The target was YloU, an alkaline shock family protein from Pseudonocardiaceae, or possibly one domain of it. Its site consisted of helical surfaces rich in alanine, leucine and isoleucine, a neighbouring strand, and a loop bearing arginine and aspartate.

Target sequence: MTSDLDADLIAAAVRAVPEVSGLDSGRFGDIATYLPGRRVVGVRIRPEEIAIGVISRYPASVAEVASAVRAAIGRGDRPVRVAVMDMVLPATAPAALGRLAVKEEHS

The binder was a nanobody with the starting sequence: QVQLQESGGGLVQPGGSLRLSCAASGFTSDDYAMSWVRQAPGEGREWVSMISASAGYTYYADSVKGRFTIARDNVKNTLYLLMDSLKSDDTAVYYCAKLDLKNGANGGTYWGQGTQVTVSS

Predicted structure:
């Protein structure tokens, strides 16, 4: 049994990555897959790329998050772009860190 | 041709254990991320676990973490789900899935036929 690339499955795998705190729709709300009556936040599937939007978990670097996300969703011919939009601190993290602006990574 | 064949389901009492198998053919299973996904009657599909393509990192839904173990045998080209401490909530058809990110007709999510797991006293 085969089907189109399943955005819900990709999102579930990304949410399970320890370095990922959650999925995010990006600066313009455009990293999403729209389905009847709902949307899959943080996964956008296009012929030229797959875009994944995430909020990272302190202290993972942008590079570590991107690598973990790519490993979790597997190989393919299509570039995978991982946009790390924010970072969530644990309850015991230093108060001075706050949220950080982070850069996008391309595969 | 890509084929995924699940087996090992059955009727088990709460607290029991099962091992599901997914025999893969037509591709090398460690080249791809592979998953177990389940569907209970009248519900949508629920992702259960995934094993990564490369280093064999494993990921679990919170509902099964600590109770289920995903494993891959590259010699037999077979994916496993070891299920312990089964609960009635685990009753579902369990599917093996291969995630292929290739652009075009050959890409997508490939599913097996499923194997029924029933947890009942």
């Amino acid at each position: 049994m085969t089907s189109d690339l399943d955005a819900d499955l990709i999102a579930a795998a990304v949410r399970a990555v320890p370095e990922v705190s959650g999925l995010d729709s990006g600066r313009f709300g455009d990293i999403a897959t729209y389905l009847p009556g709902r949307r899959v936040v943080g996964v956008r599937i296009r012929p030229e790329e797959i875009a994944i939007g995430v909020i990272s978990r302190y202290p993972a670097s942008v590079a570590e998050v991107a690598s973990a996300v790519r490993a979790a969703i597997g190989r393919g011919d299509r570039p995978v772009r991982v946009a790390v939009m924010d970072m969530v601190l644990p309850a015991t993290a230093p108060a001075a860190l706050g949220r950080l602006a982070v850069k996008e990574e391309h595969s | 041709q890509v084929q995924l064949q699940e087996s090992g389901g059955g009727l088990v009492q709460p607290g029991g254990s099962l091992r599901l198998s997914c025999a893969a053919s037509g591709f090398t299973s460690d080249d791809y991320a592979m998953s177990w996904v389940r569907q209970a009657p009248g519900e949508g599909r629920e992702w259960v676990s995934m094993i990564s393509a490369s280093a064999g990192y494993t990921y679990y839904a919170d509902s099964v973490k600590g109770r289920f173990t995903i494993a891959r045998d590259n010699v037999k080209n077979t994916l496993y789900l070891l299920m312990d401490s089964l609960k009635s909530d685990d009753t579902a058809v369990y599917y093996c899935a291969k995630l292929d990110l290739k652009n075009g007709a050959n890409g997508g999510t490939y599913w097996g036929q499923g194997t029924q797991v029933t947890v009942s006293s």

Every structure and every effect on binding described here was predicted by computation, not measured. Each step mutated the best design so far, called the parent.

The first step, G108R, replaced a CDR3 glycine that grazed target S3, D4 and L5. The variant's predicted grip on the target loosened. No reliable pose emerged, but arginine may have been hard to accommodate beside the target's N-terminus.

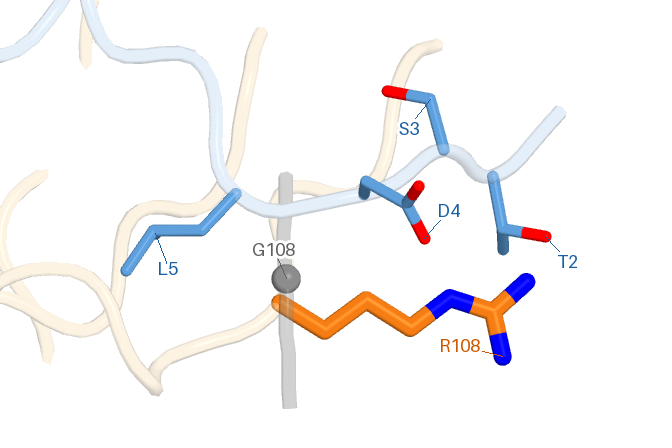
G108R is overlaid on the parent's pose near target S3, D4 and L5, with the old side chain gray, the new one orange and target residues blue. Only one of the repeated predictions is pictured each time, with dashes for its possible hydrogen bonds; only those that persist from model to model count as bonds in the text.

A33I+N103T altered a CDR1 alanine resting on target I73 and a CDR3 asparagine hydrogen-bonded to the backbone of target P47. The variant outperformed the parent in predicted binding and took its place. I33 kept the I73 contact, while T103 lay against target T2 and D77 and hydrogen-bonded to the latter. A larger nonpolar surface or the new bonding could have helped, but neither mutation was tested alone.

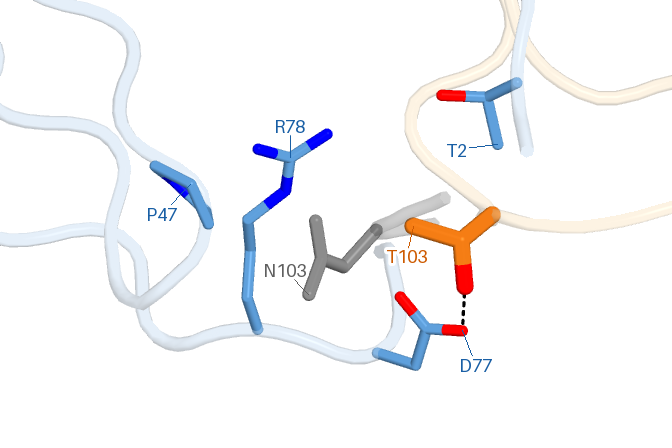
N103T is shown with target T2, P47, D77 and R78.

L101V+K102I changed two CDR3 neighbours: the leucine nestled among target L5, I10, I50 and I73, and the lysine skimmed target R75, G76 and D77. The computed result was a loss of binding. The complex could not be modelled with confidence, though valine plausibly reached less far into the hydrophobic cluster.

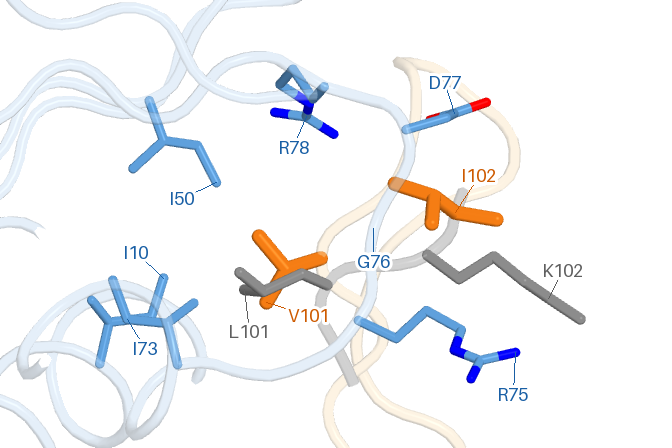
L101V+K102I is shown with target I10, I50, I73 and R75 to R78.

In L99F+T103I, also in CDR3, the leucine had touched target L5, D6, L9 and I10, and the threonine had bonded to target D77. The binder's modelled hold became far looser, and its placement uncertain. The ring may have crowded the helix, and isoleucine lacked threonine's hydrogen-bonding hydroxyl.

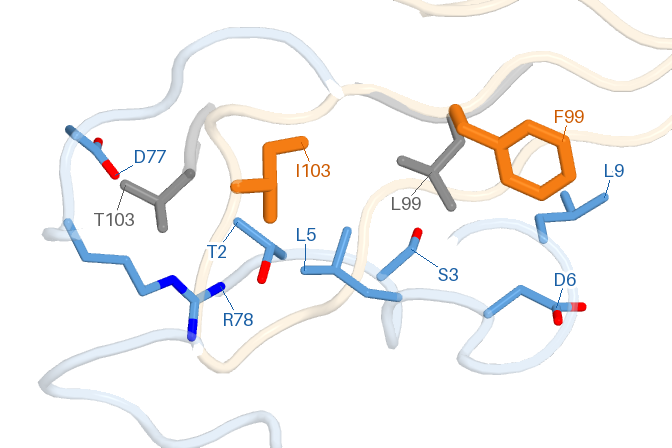
L99F+T103I is overlaid on the parent's pose near target L5, D6, L9 and D77.

Y57W enlarged a CDR2 aromatic residue lying on target A72. The predicted grip slackened. Tryptophan reached target A13 and A16 as well as A72, but binder S52, T103 and T109 lost contacts with target A72, T2 and D4, respectively. The larger ring seemed to gain its local fit at a cost elsewhere.

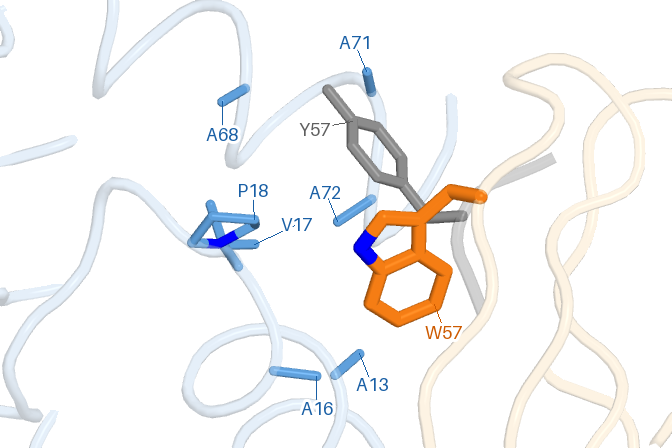
Y57W is shown with target A13, A16 and A72.

D31Y+K102N replaced a CDR1 aspartate that met target G74 and R75 and bonded to the R75 backbone, together with the lysine at the edge of that target loop. The parent was predicted to be much the better binder. No dependable structure showed why, but losing a negative charge beside the arginine was one possible cause.

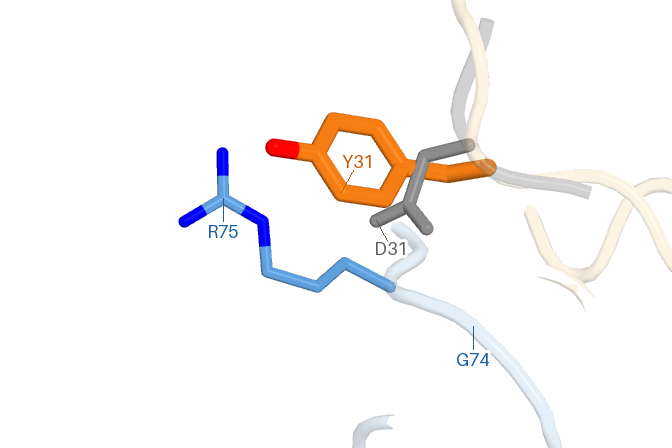
D31Y is shown with target G74 and R75.

L99G+T109L exchanged the leucine lying against target L5, D6, L9 and I10, and a CDR3 threonine bonded to the backbones of target D4 and D6. A large loss of binding was computed, with no settled pose. Glycine probably left a gap in the nonpolar packing, while leucine could offer no side-chain hydrogen bond.

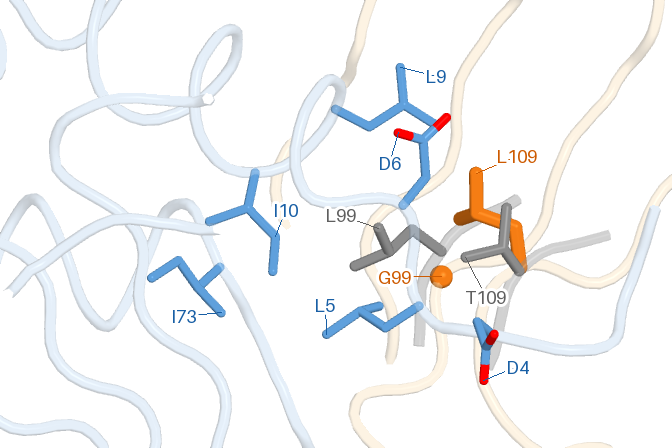
L99G+T109L is shown with target D4, L5, D6, L9 and I10.

S52Y+L101T involved a CDR2 serine against target A72 and the leucine in the target's isoleucine cluster. The expected hold was far weaker, and the geometry unresolved. Tyrosine may have been too bulky for the close approach to the helix, or threonine too short and polar for the cluster.

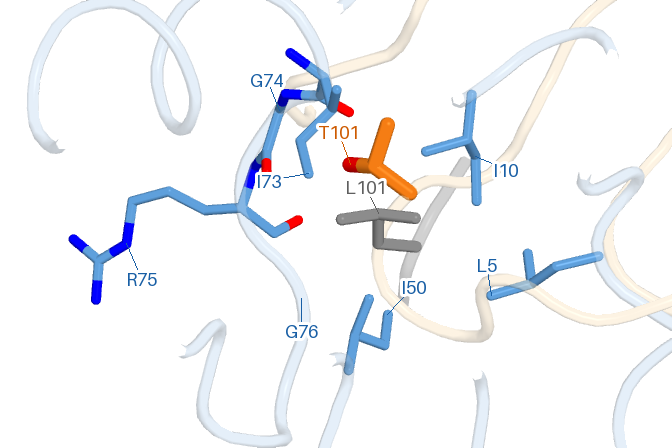
L101T is overlaid on the parent's pose near target L5, I10, I50 and I73.

G108H returned to the glycine that brushed target S3 and L5. The predicted grip tightened, and this variant became the parent. Histidine itself only grazed target D6, but the binder shifted: its Y32 met target R75, its I33 reached target L9, and its D31 bonded backbone to backbone with R75. Contacts with target G74 and between binder Y57 and target A72 lapsed. The benefit appeared to come from the repositioning.

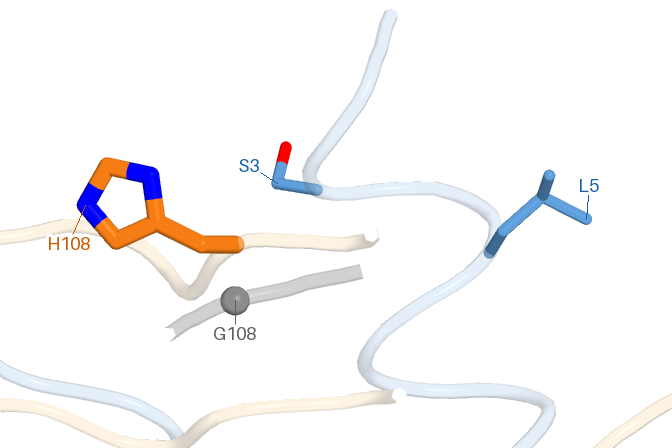
G108H is shown with target S3 and L5.

T109A replaced the threonine that now hydrogen-bonded to target D6. The parent remained by far the better binder in the calculation. Although the variant could not be placed reliably, this single mutation suggested that a hydroxyl beside the aspartate mattered.

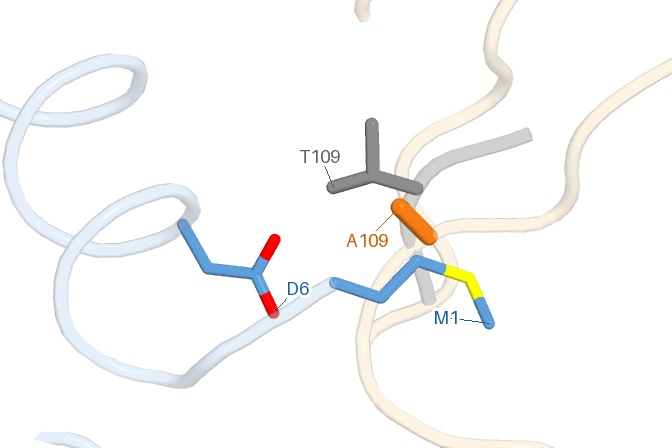
T109A is shown with target M1 and D6.

D31T+T58M changed the aspartate salt-bridged to target R75 and a CDR2 threonine in faint contact with target A16. Predicted binding fell sharply, and no trustworthy pose was found. Loss of the charge pair would fit both this result and the earlier one involving D31Y, although each included a second mutation.

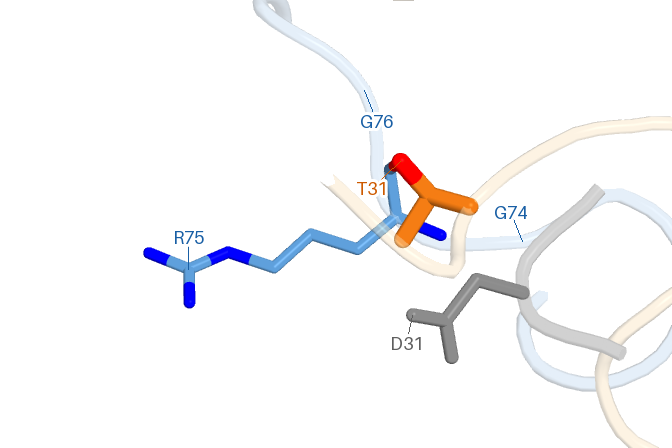
D31T is shown with target G74, R75 and G76.

S29L altered a CDR1 serine that made no lasting contact with the target. The modelled hold grew tighter, and the mutation was carried forward. Leucine made no lasting contact either, so the interface did not explain the gain.

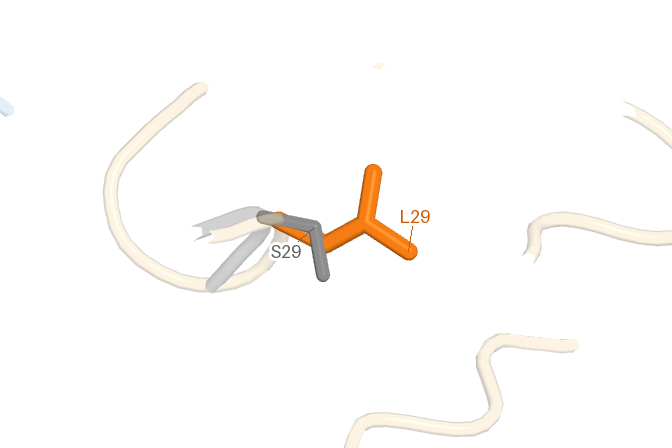
S29L is shown with no target residue near enough to be drawn.

L101V, this time alone, shortened the side chain touching target I10, I50 and I73. The predicted grip loosened greatly. Valine retained target I50 and a backbone hydrogen bond to target R78, but no longer reached I10 or I73. Binder K102 gained a contact with target D77, apparently too little to compensate. Position 101 thus seemed to require reach as well as hydrophobicity.

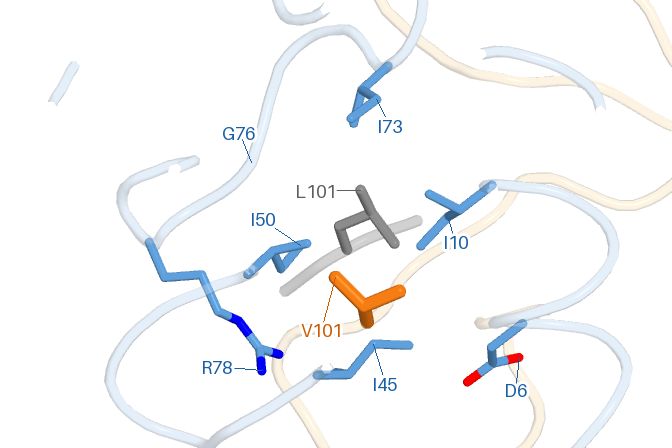
L101V is shown with target I10, I50, I73 and R78.

N106L replaced a CDR3 asparagine that scarcely met target D6. The parent was expected to bind far better. So marginal a contact did not account for the difference, and the variant gave no firm structure to inspect. The asparagine may have helped to shape CDR3.

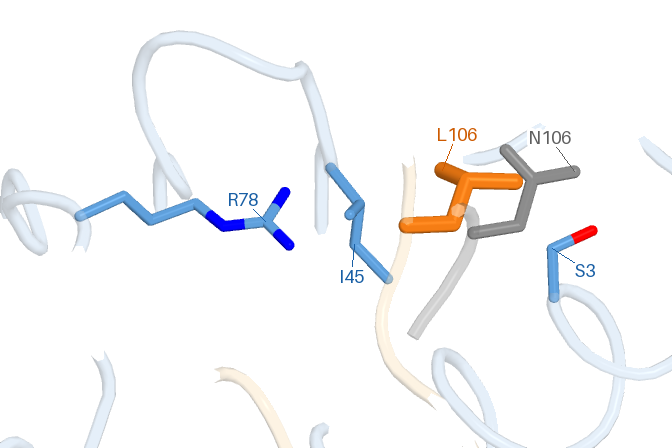
N106L is shown with target S3, I45 and R78.

H108G restored glycine in place of the histidine grazing target D6. The result was an improvement in computed binding, and a new parent. Glycine also only skimmed D6, but binder L99 gained target L9, binder K102 met target D77, and binder L101 formed a backbone bond with target R75. Because the opposite mutation had helped before S29L was present, the preference may have depended on context or reflected variation in the predictions.

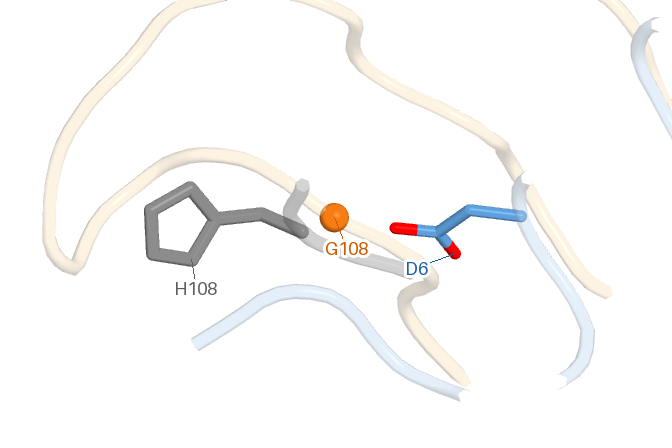
H108G is shown with target D6.

L101K substituted lysine for the leucine among target I10, I50 and I73. The predicted hold was far looser. No convincing pose was obtained, but burying a charge among three isoleucines would probably have been costly.

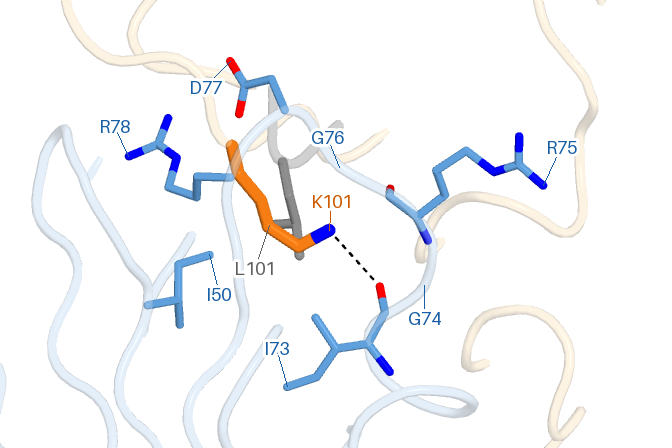
L101K is shown with target I50 and I73 to R78.

S52M lengthened the CDR2 serine resting on target A72. The variant's modelled grip weakened greatly. Methionine touched target A13 as well as A72, and binder W111 gained target M1, but binder I33 lost target L9 and I10, and binder W47 lost target A12. The extra bulk may have propped the binder away from that helix, consistent with the earlier variant containing S52Y.

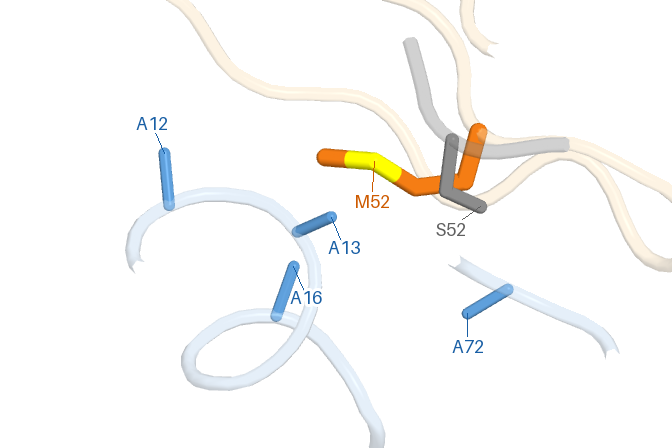
S52M is shown with target A12, A13, A16 and A72.

The best design overall carried S29L+A33I+N103T and was predicted to bind far better than the start, with a confidently modelled interface. Its sequence was: QVQLQESGGGLVQPGGSLRLSCAASGFTLDDYIMSWVRQAPGEGREWVSMISASAGYTYYADSVKGRFTIARDNVKNTLYLLMDSLKSDDTAVYYCAKLDLKTGANGGTYWGQGTQVTVSS

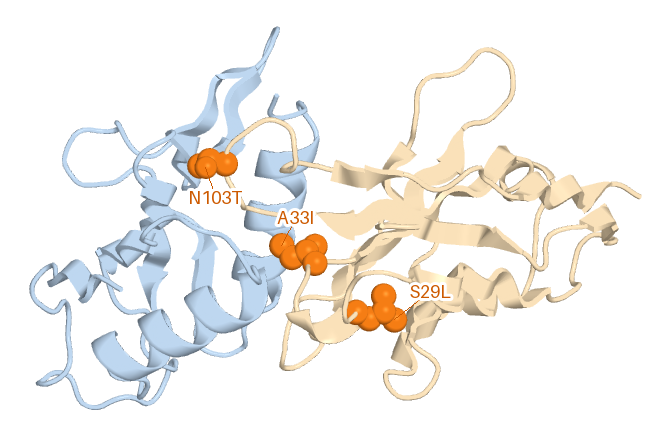
The final complex is shown with the target pale blue, the binder pale orange and the side chains that differ from the start as orange spheres.

The predictions favored a binder with a closely fitted aliphatic centre: L101 against target I10, I50 and I73, L99 against target L9 and I10, and I33 spanning target L9, I10, A13 and I73. Binder W47, M50, Y57 and Y59 covered the adjoining surface around target A12, A13 and A16. At the rim, the favored side chains were polar, with an acid at binder position 31 for target R75 and threonines at 109 and 103 for target D6 and D77. Single mutations supported L101, T109, a small residue at 52, tyrosine over tryptophan at 57 and, for unexplained reasons, L29 and N106. The evidence for positions 31, 33, 99 and 103 came only from paired mutations, and position 108 showed no fixed preference between glycine and histidine. The changes to avoid, according to the predictions, were a shorter or charged side chain at 101, bulk at 52, arginine at 108 and loss of the hydroxyl at 109.